Designing a minibinder against an integron-associated effector binding protein

The chemical problem at this site was one of mixed character. Aromatic and aliphatic side chains lay among charged groups, small polar residues and exposed backbone, spread over helices, strands and loops. A binder had to cover the greasy patches without stripping water from polar groups and leaving them unpaired.

The target was an integron-associated effector binding protein domain-containing protein from Listeriaceae, possibly a single domain of it, with this sequence: MAFEIVELKKETFTGNKVEIPEFDPQKGFGPMSEIKAAAYTNFATNEKDYVGINASLDGLQYYIVASVNSESGDTTFDIPEGKYAKFVTSETDRPALDGFIGASYGEVSQSDTVGIAGSFNLEDLREVDFTLYIPVVSK

The starting design was a helical minibinder of 68 residues: MNKDKPSNEEDLAELLRELFLEAGLSSQAADYLFAAIKGTPLFDDFMSGENLEETVEKIREYIKRITN

Computed backbone of the complex, before any changes:
């Protein structure tokens, strides 16, 4: 398998966050997926402009639904300029998308050239297909 | 199946998460990686609970490799 490494410029997103409970291996991604789907529905007032950000902040996990065009919300999040592993899927079912994120981390973990970095990943929901960006560093 | 096994699995899963966080991975990355390594030989060896000192060392080496 192969994935694309891309360079992204710094972007600032503003929106709202919800806390994600600690992962329970016995329940899998279901509980997290329900919360993320509800958050998107509640917070993305214009479907075309929103991203999802899976982030660790102050020792807790959050899902942030945010936009570059929004001027309000409880959270502002900056993605730094740098290298990202890019993954794309045509899946639309939230639990399948969260499984895809896990599989994508698995792919990056097997790389000889880059390592997993950062405290977030970016779900670009503005595209036709779900696009995931995982921050990486050169080895 | 005995009740000690579910408790042992939970303790080992929590230890694995702690090892990821100790290495500097965020909790969200740790959760996705936990799912990603499920079913690999390293994961199976660790979850067996046998030779835990050795398998913990191997887990730390793995984490170092995937983050550097």
């Amino acid at each position: 398998m192969a994935f694309e490494i891309v360079e992204l410029k710094k972007e600032t997103f503003t929106g709202n966050k919800v806390e994600i409970p600690e992962f329970d291996p016995q329940k899998g991604f279901g509980p997290m997926s329900e919360i993320k789907a509800a958050a998107y529905t509640n917070f993305a007032t214009n479907e075309k402009d929103y991203v999802g950000i899976n982030a660790s902040l102050d020792g807790l996990q959050y899902y942030i639904v945010a936009s570059v065009n929004s001027e309000s919300g409880d959270t502002t999040f900056d993605i730094p300029e740098g290298k990202y592993a890019k993954f794309v899927t045509s899946e639309t079912d939230r639990p399948a998308l969260d499984g895809f994120i896990g599989a994508s981390y698995g792919e990056v973990s097997q790389s000889d050239t880059v390592g997993i970095a950062g405290s977030f990943n970016l779900e670009d929901l503005r595209e036709v297909d779900f696009t995931l960006y995982i921050p990486v560093v050169s080895k | 199946m005995n009740k000690d096994k579910p408790s042992n699995e939970e303790d080992l899963a929590e230890l694995l998460r702690e090892l990821f966080l100790e290495a500097g991975l965020s909790s969200q990355a740790a959760d996705y990686l936990f799912a990603a390594i499920k079913g690999t030989p390293l994961f199976d060896d660790f979850m067996s609970g046998e030779n835990l000192e050795e398998t913990v060392e191997k887990i730390r080496e793995y984490i170092k490799r995937i983050t550097n």

All structures and outcomes here were computed, with a structure prediction model judging each variant's interface, and none was measured. Each variant was made from the best design so far, the parent, and compared with it. Replacements were always in the binder.

The first replacement, Ala29 to Lys in helix 2, was strongly disfavored by the calculation. The alanine had only grazed the target's Tyr105, and with lysine the model could not place the binder reliably. There may have been no room for a long, charged side chain, but no contacts were available to confirm that.

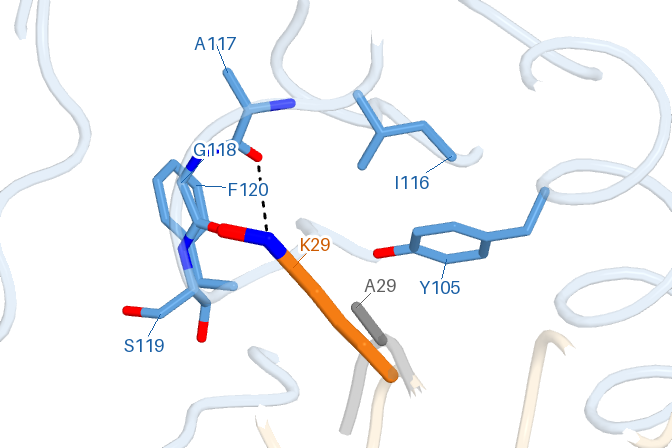
Ala29 to Lys near target Tyr105 and Ile116 to Phe120, with the old side chain gray, the new one orange and target residues blue. Each close-up shows one of several predicted models, with close polar atoms joined by dashes; the text goes by what most predictions agree on, which may be fewer bonds.

Leu25 to Ile, in the loop before helix 2, was favored and became the parent. Both side chains made only glancing contact with the target's Ile116, so the contacts did not explain the gain. Branching nearer the backbone might have steadied the loop.

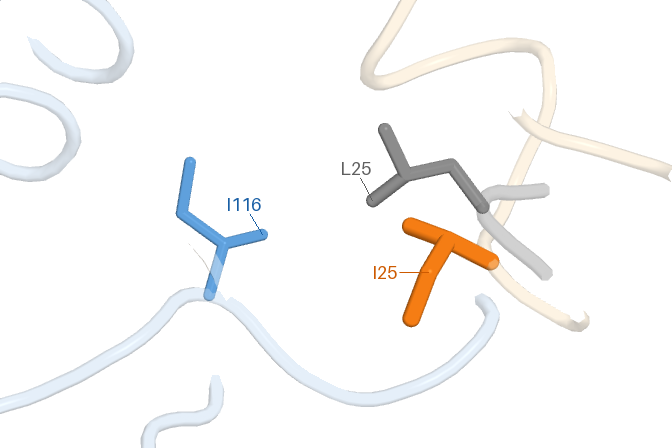
Leu25 to Ile beside target Ile116.

The calculation disfavored Asp31 to Leu in helix 2. Aspartate had rested against the target's Phe23, while leucine also reached Phe29 and Met32. The extra hydrophobic contact brought no predicted benefit, hinting that a small polar group suited this position.

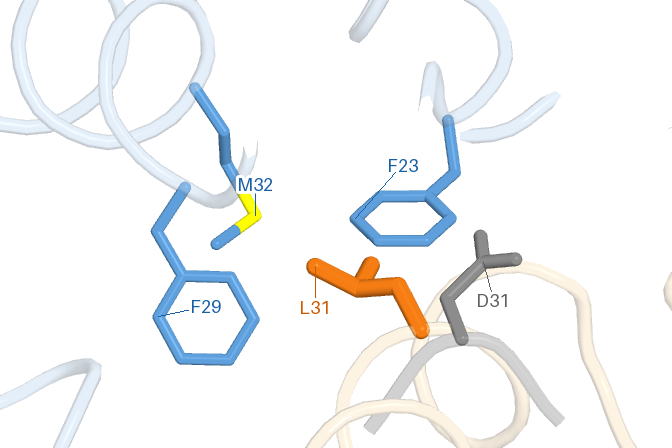
Asp31 to Leu with target Phe23, Phe29 and Met32.

Ser26 to Leu, in the loop, was strongly favored. Serine had leaned on the target's Ser119 alone. Leucine lay against Asn54, Ala55, Ser56, Ser119 and Phe120, and its backbone hydrogen-bonded to that of Gly118. Elsewhere, the binder's Leu21 met the target's Gly59. The larger side chain probably filled a hollow and held the loop where the backbones could pair. This variant became the parent.

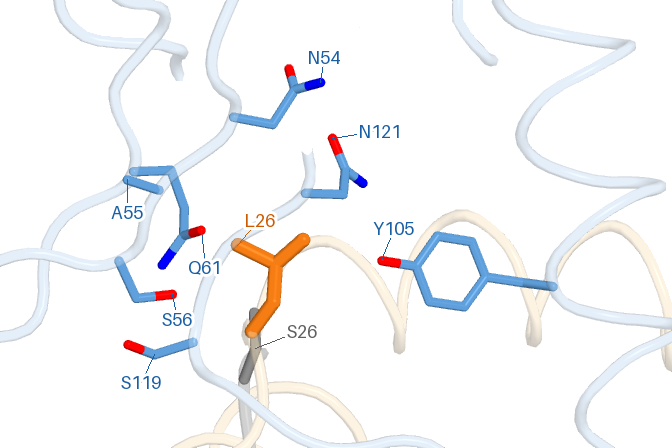
Ser26 to Leu among target Asn54, Ala55, Ser56 and Ser119.

Glu14 to Lys in helix 1 left the calculation indifferent. Glutamate had sat near the like charge of the target's Glu22, and lysine formed a salt bridge with it. Water may have screened the interaction enough to make it unimportant. The parent kept its glutamate.

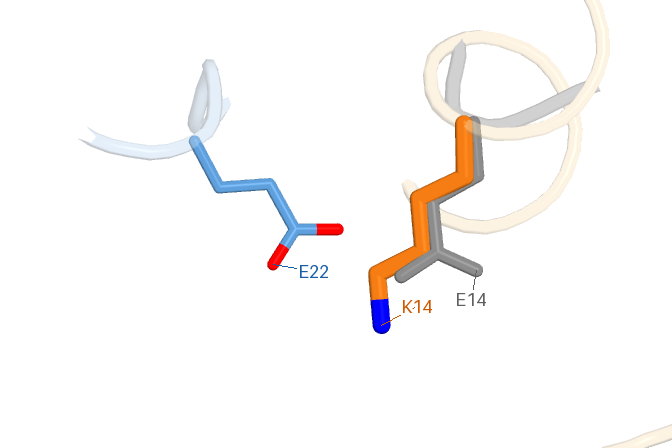
Glu14 to Lys opposite target Glu22.

Ser27 to Tyr, at the start of helix 2, was heavily disfavored. The serine hydroxyl had hydrogen-bonded to the target's Ser56 and Gln61. Tyrosine retained the backbone bond to Ser56 but merely lay against Gln61, and the binder's Leu21 left Gly59. The ring seemed too bulky for this close polar approach.

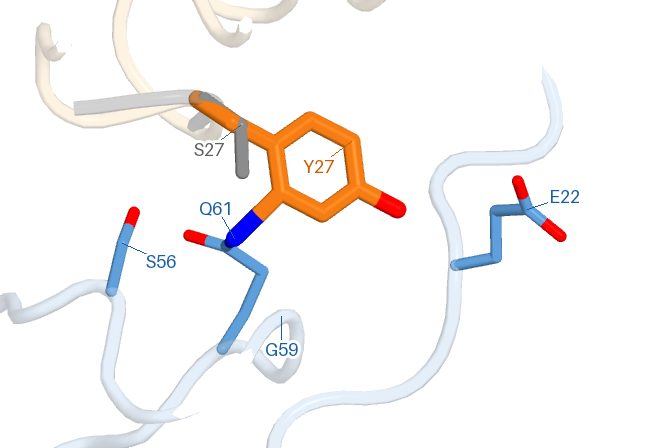
Ser27 to Tyr near target Ser56, Gly59 and Gln61.

With Tyr32 to Arg in helix 2, the variant was strongly disfavored. Tyrosine had nestled among the target's Phe29, Met32, Ile101, Gly102 and Tyr105 while hydrogen-bonding to Lys36. Arginine gained a salt bridge to Asp98, but lost Met32 and Tyr105 and brought positive charge near Lys36. An ion pair apparently could not make up for the ring and its hydroxyl.

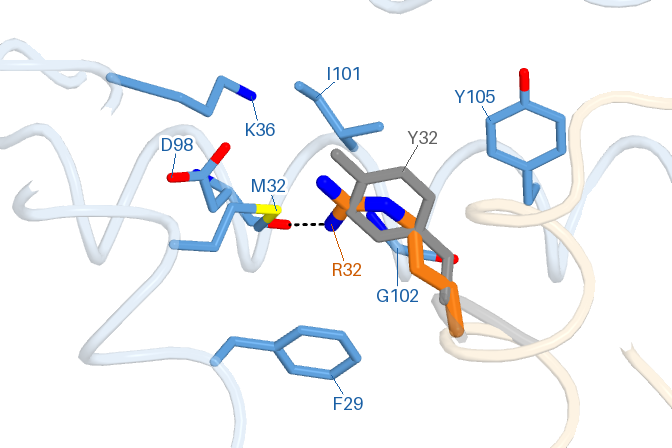
Tyr32 to Arg among target Phe29, Met32, Lys36, Asp98 and Tyr105.

The next variant combined Arg17 to Tyr in helix 1 with Gln28 to His in helix 2, and the calculation strongly disfavored it. Arginine had brushed the target's Pro21 to Phe23 and Gln61, whereas tyrosine settled on Phe23 and Pro25. Glutamine had touched Met32 and Gln61, whereas histidine left Gln61 for Asn54, Ile101, Tyr105 and a hydrogen bond to Asp98. The whole binder shifted, and its Ile25 lost the target's Ile116 and Ala117. Neither replacement could be blamed separately.

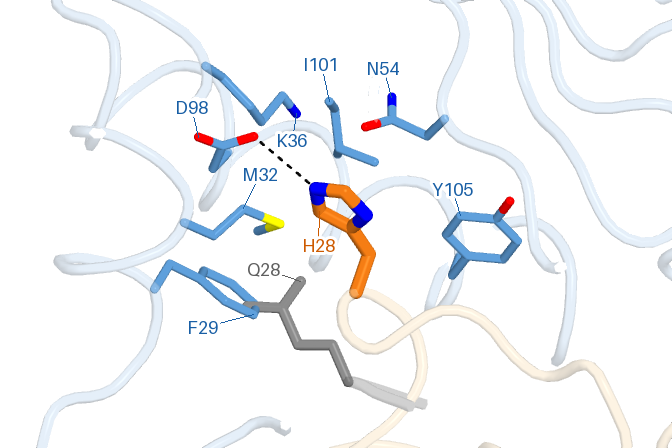
Gln28 to His near target Met32, Asn54, Asp98 and Tyr105, with the old binder laid onto the new pose.

Glu10 to Lys in helix 1, together with Leu52 to Glu in helix 4, was favored. Glu10 had touched the target's Pro25 and lain close to the like-charged Asp24, while lysine made a salt bridge with Glu22. Position 52 had no lasting target contact in either form. The binder's Arg17 also gained a hydrogen bond to the backbone of Pro21, and its Ile66 met Ile116. Better charge matching with the acidic loop was a plausible cause, though neither replacement was tested alone. Both entered the parent.

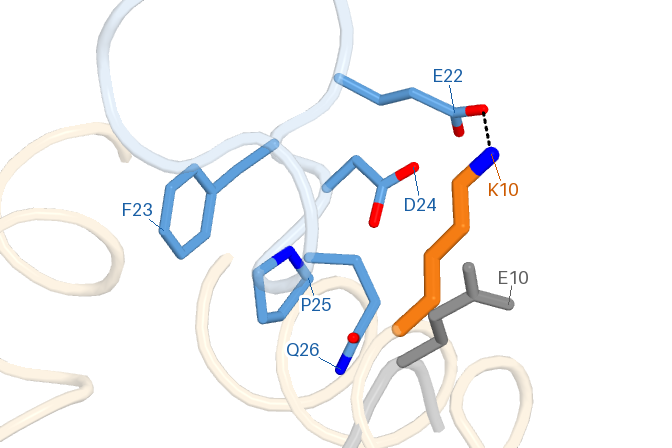
Glu10 to Lys beside target Glu22, Asp24 and Pro25.

Tyr32 to Phe was strongly disfavored by the calculation. Phenylalanine kept all of the ring's packing partners but could not hydrogen-bond to the target's Lys36. Since only the hydroxyl had been removed, this suggested that the position needed the polar tip as well as the ring.

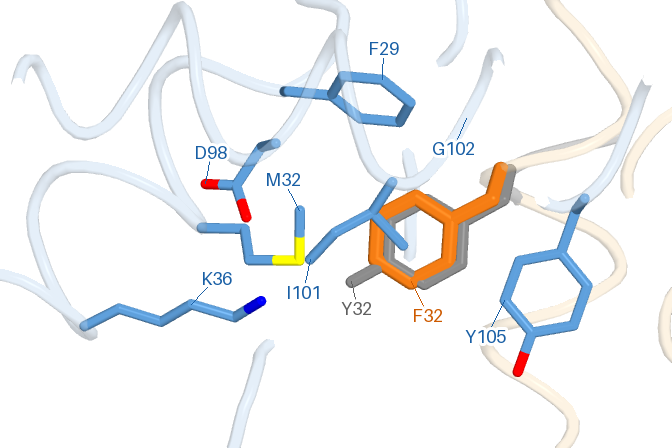
Tyr32 to Phe with target Phe29, Met32, Lys36, Ile101 and Tyr105.

The calculation also weighed heavily against Leu26 to Phe. The ring covered the same target residues as leucine, plus Ser56, but the backbone bond to Gly118 disappeared. The binder's Leu21 and Ile25 lost their contacts with Gly59 and Ile116. A rigid, larger side chain probably propped the loop away from the surface.

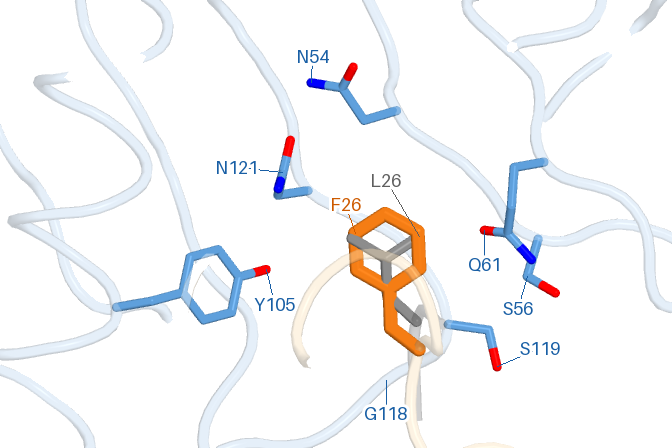
Leu26 to Phe near target Asn54, Ser56, Gly118 and Ser119.

Ser27 to Lys with Leu33 to Glu, both in helix 2, was strongly disfavored. Lysine kept the backbone bond to the target's Ser56 and added a hydrogen bond to the backbone of Gly59. Glutamate exchanged leucine's packing on Tyr105 for a hydrogen bond to Ser109, and the binder's Tyr32 lost its bond to Lys36. Crowding at 27 or charge at the formerly hydrophobic 33 could each have been responsible.

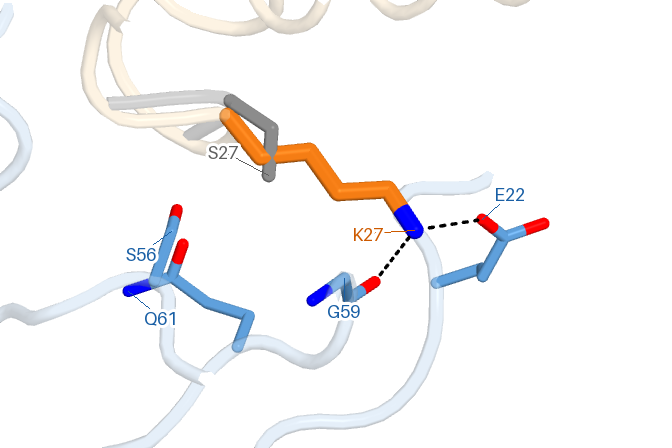
Ser27 to Lys near target Ser56, Gly59 and Gln61.

Asp31 to Tyr was disfavored. Tyrosine kept aspartate's contact with the target's Phe23 and added Glu22, while the binder's Arg17 left Pro21 and Glu22 for the backbone of Gly59. As with leucine, a larger, less polar side chain did not help, here perhaps because it displaced the arginine.

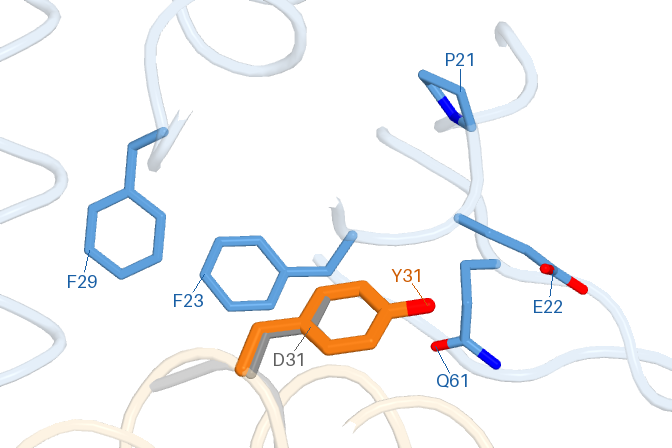
Asp31 to Tyr beside target Glu22 and Phe23.

Near the end of helix 4, Ile66 to Phe was disfavored too. Phenylalanine preserved the contact with the target's Ser109 and the backbone pairing with Ile116, but both it and the binder's Thr67 ceased to pack on Ile116. The compact, branched isoleucine seemed the closer fit.

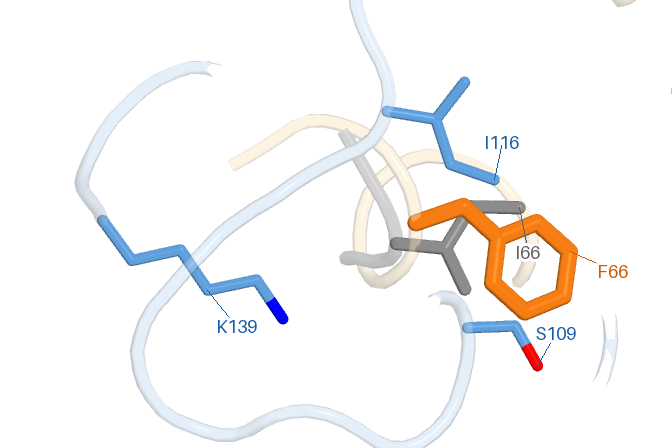
Ile66 to Phe with target Ser109, Ile116 and Lys139.

Leu26 to Asp was sharply disfavored by the calculation. Aspartate kept the backbone bond to the target's Gly118 and the contact with Ser119, and hydrogen-bonded to Ser56, but gave up Asn54, Ala55 and Phe120. Backbone pairing was evidently not enough. Taken with serine and phenylalanine, this pointed to a need for a hydrophobic side chain of moderate size.

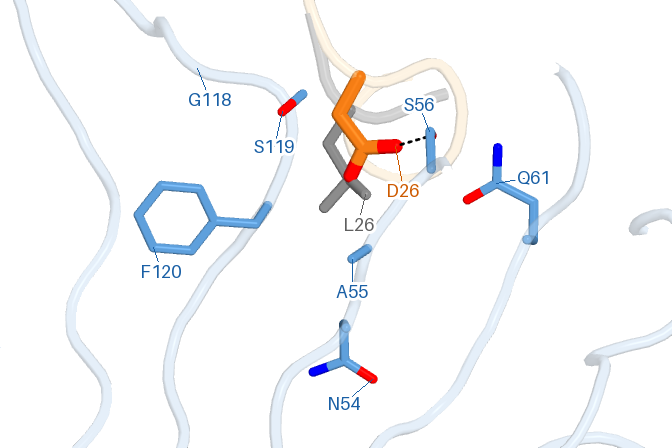
Leu26 to Asp among target Asn54, Ala55, Ser56, Gly118 and Phe120.

Tyr32 to Arg was tried again on the newer parent and was once more strongly disfavored. Arginine again paired with the target's Asp98, sat near the positive Lys36 and abandoned tyrosine's contacts with Met32 and Tyr105. The replacements at 10 and 52 had not made it tolerable.

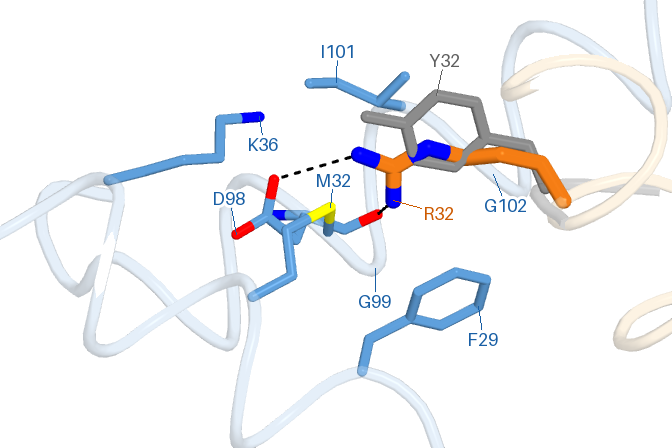
Tyr32 to Arg with target Phe29, Lys36, Asp98 and Ile101.

Asn68 to Gln, at the binder's C terminus, was neither favored nor disfavored. Asparagine had skimmed the target's Gly115 and Lys139, and glutamine skimmed only Lys139. So peripheral a residue probably contributed little, and the parent was retained.

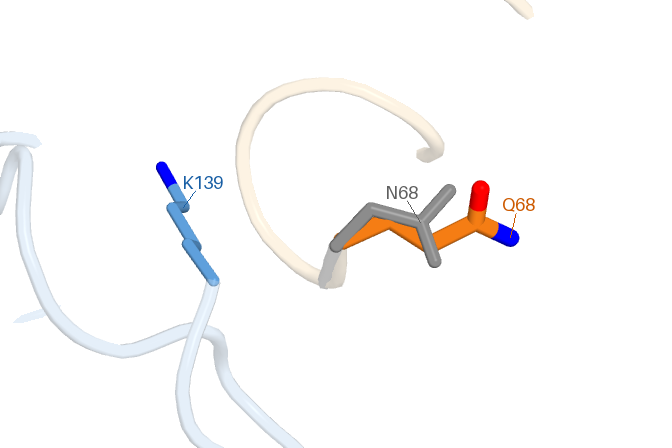
Asn68 to Gln near target Lys139.

Tyr32 to Gln with Phe34 to Met, both in helix 2, was strongly disfavored. Glutamine hydrogen-bonded to the target's Asp98 and still touched Phe29 and Ile101, but lost Met32, Gly102, Tyr105 and the bond to Lys36. Methionine kept Pro25 but lost phenylalanine's contact with Phe23. The result agreed with the other replacements of Tyr32, though the methionine's share could not be separated.

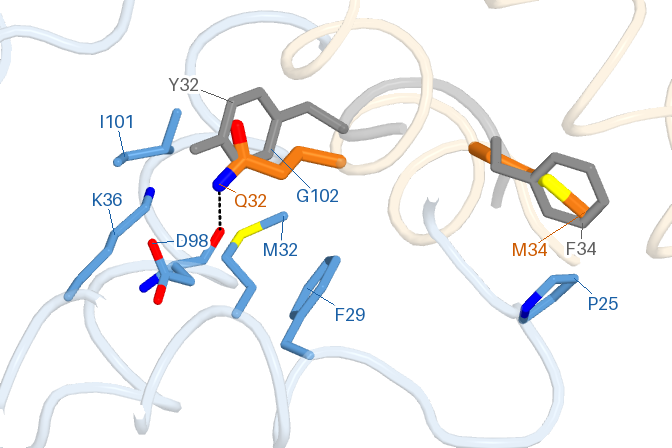
Tyr32 to Gln and Phe34 to Met with target Pro25, Phe29, Asp98 and Ile101.

The best design overall carried Glu10 to Lys, Leu25 to Ile, Ser26 to Leu and Leu52 to Glu. The calculation strongly favored it over the start and modelled its interface with confidence. Its sequence was: MNKDKPSNEKDLAELLRELFLEAGILSQAADYLFAAIKGTPLFDDFMSGENEEETVEKIREYIKRITN

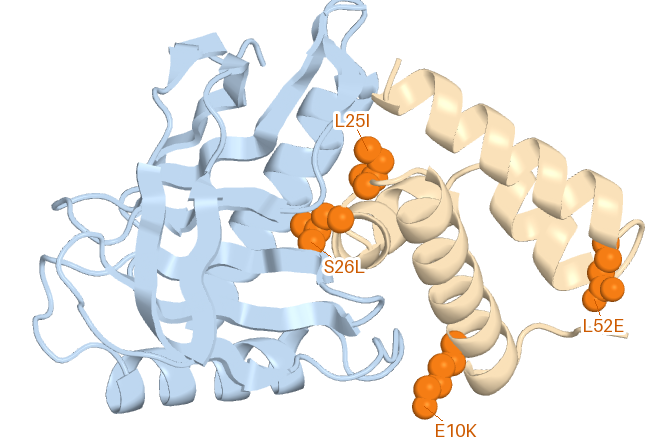
The final complex, with the target pale blue, the binder pale orange and side chains that differ from the start as orange spheres.

The predictions favored an interface built on helix 2 and the loop before it. Binder position 32 called for tyrosine, with its ring among the target's Phe29, Met32, Ile101 and Tyr105 and its hydroxyl at Lys36. Position 26 called for leucine, large enough to cover Ala55 and Phe120 yet compact enough to allow backbone pairing with Gly118. Small residues were preferred nearby, namely Ser27, Ala29 and Asp31, and isoleucine at 25 and 66 beside the target's Ile116. Leu33 and Phe34 supplied further packing, though neither was varied alone. Lysine at 10, facing the acidic loop, was favored in company with Glu52, while the same charge reversal at 14 made no difference.

The calculation argued against aromatic bulk at 26, 27, 31 and 66, against charge at 26, 29 and 32, and against removing the hydroxyl of Tyr32. Added contacts and salt bridges did not reliably improve predicted binding, which seemed to depend more on side chains that fitted without disturbing their neighbors.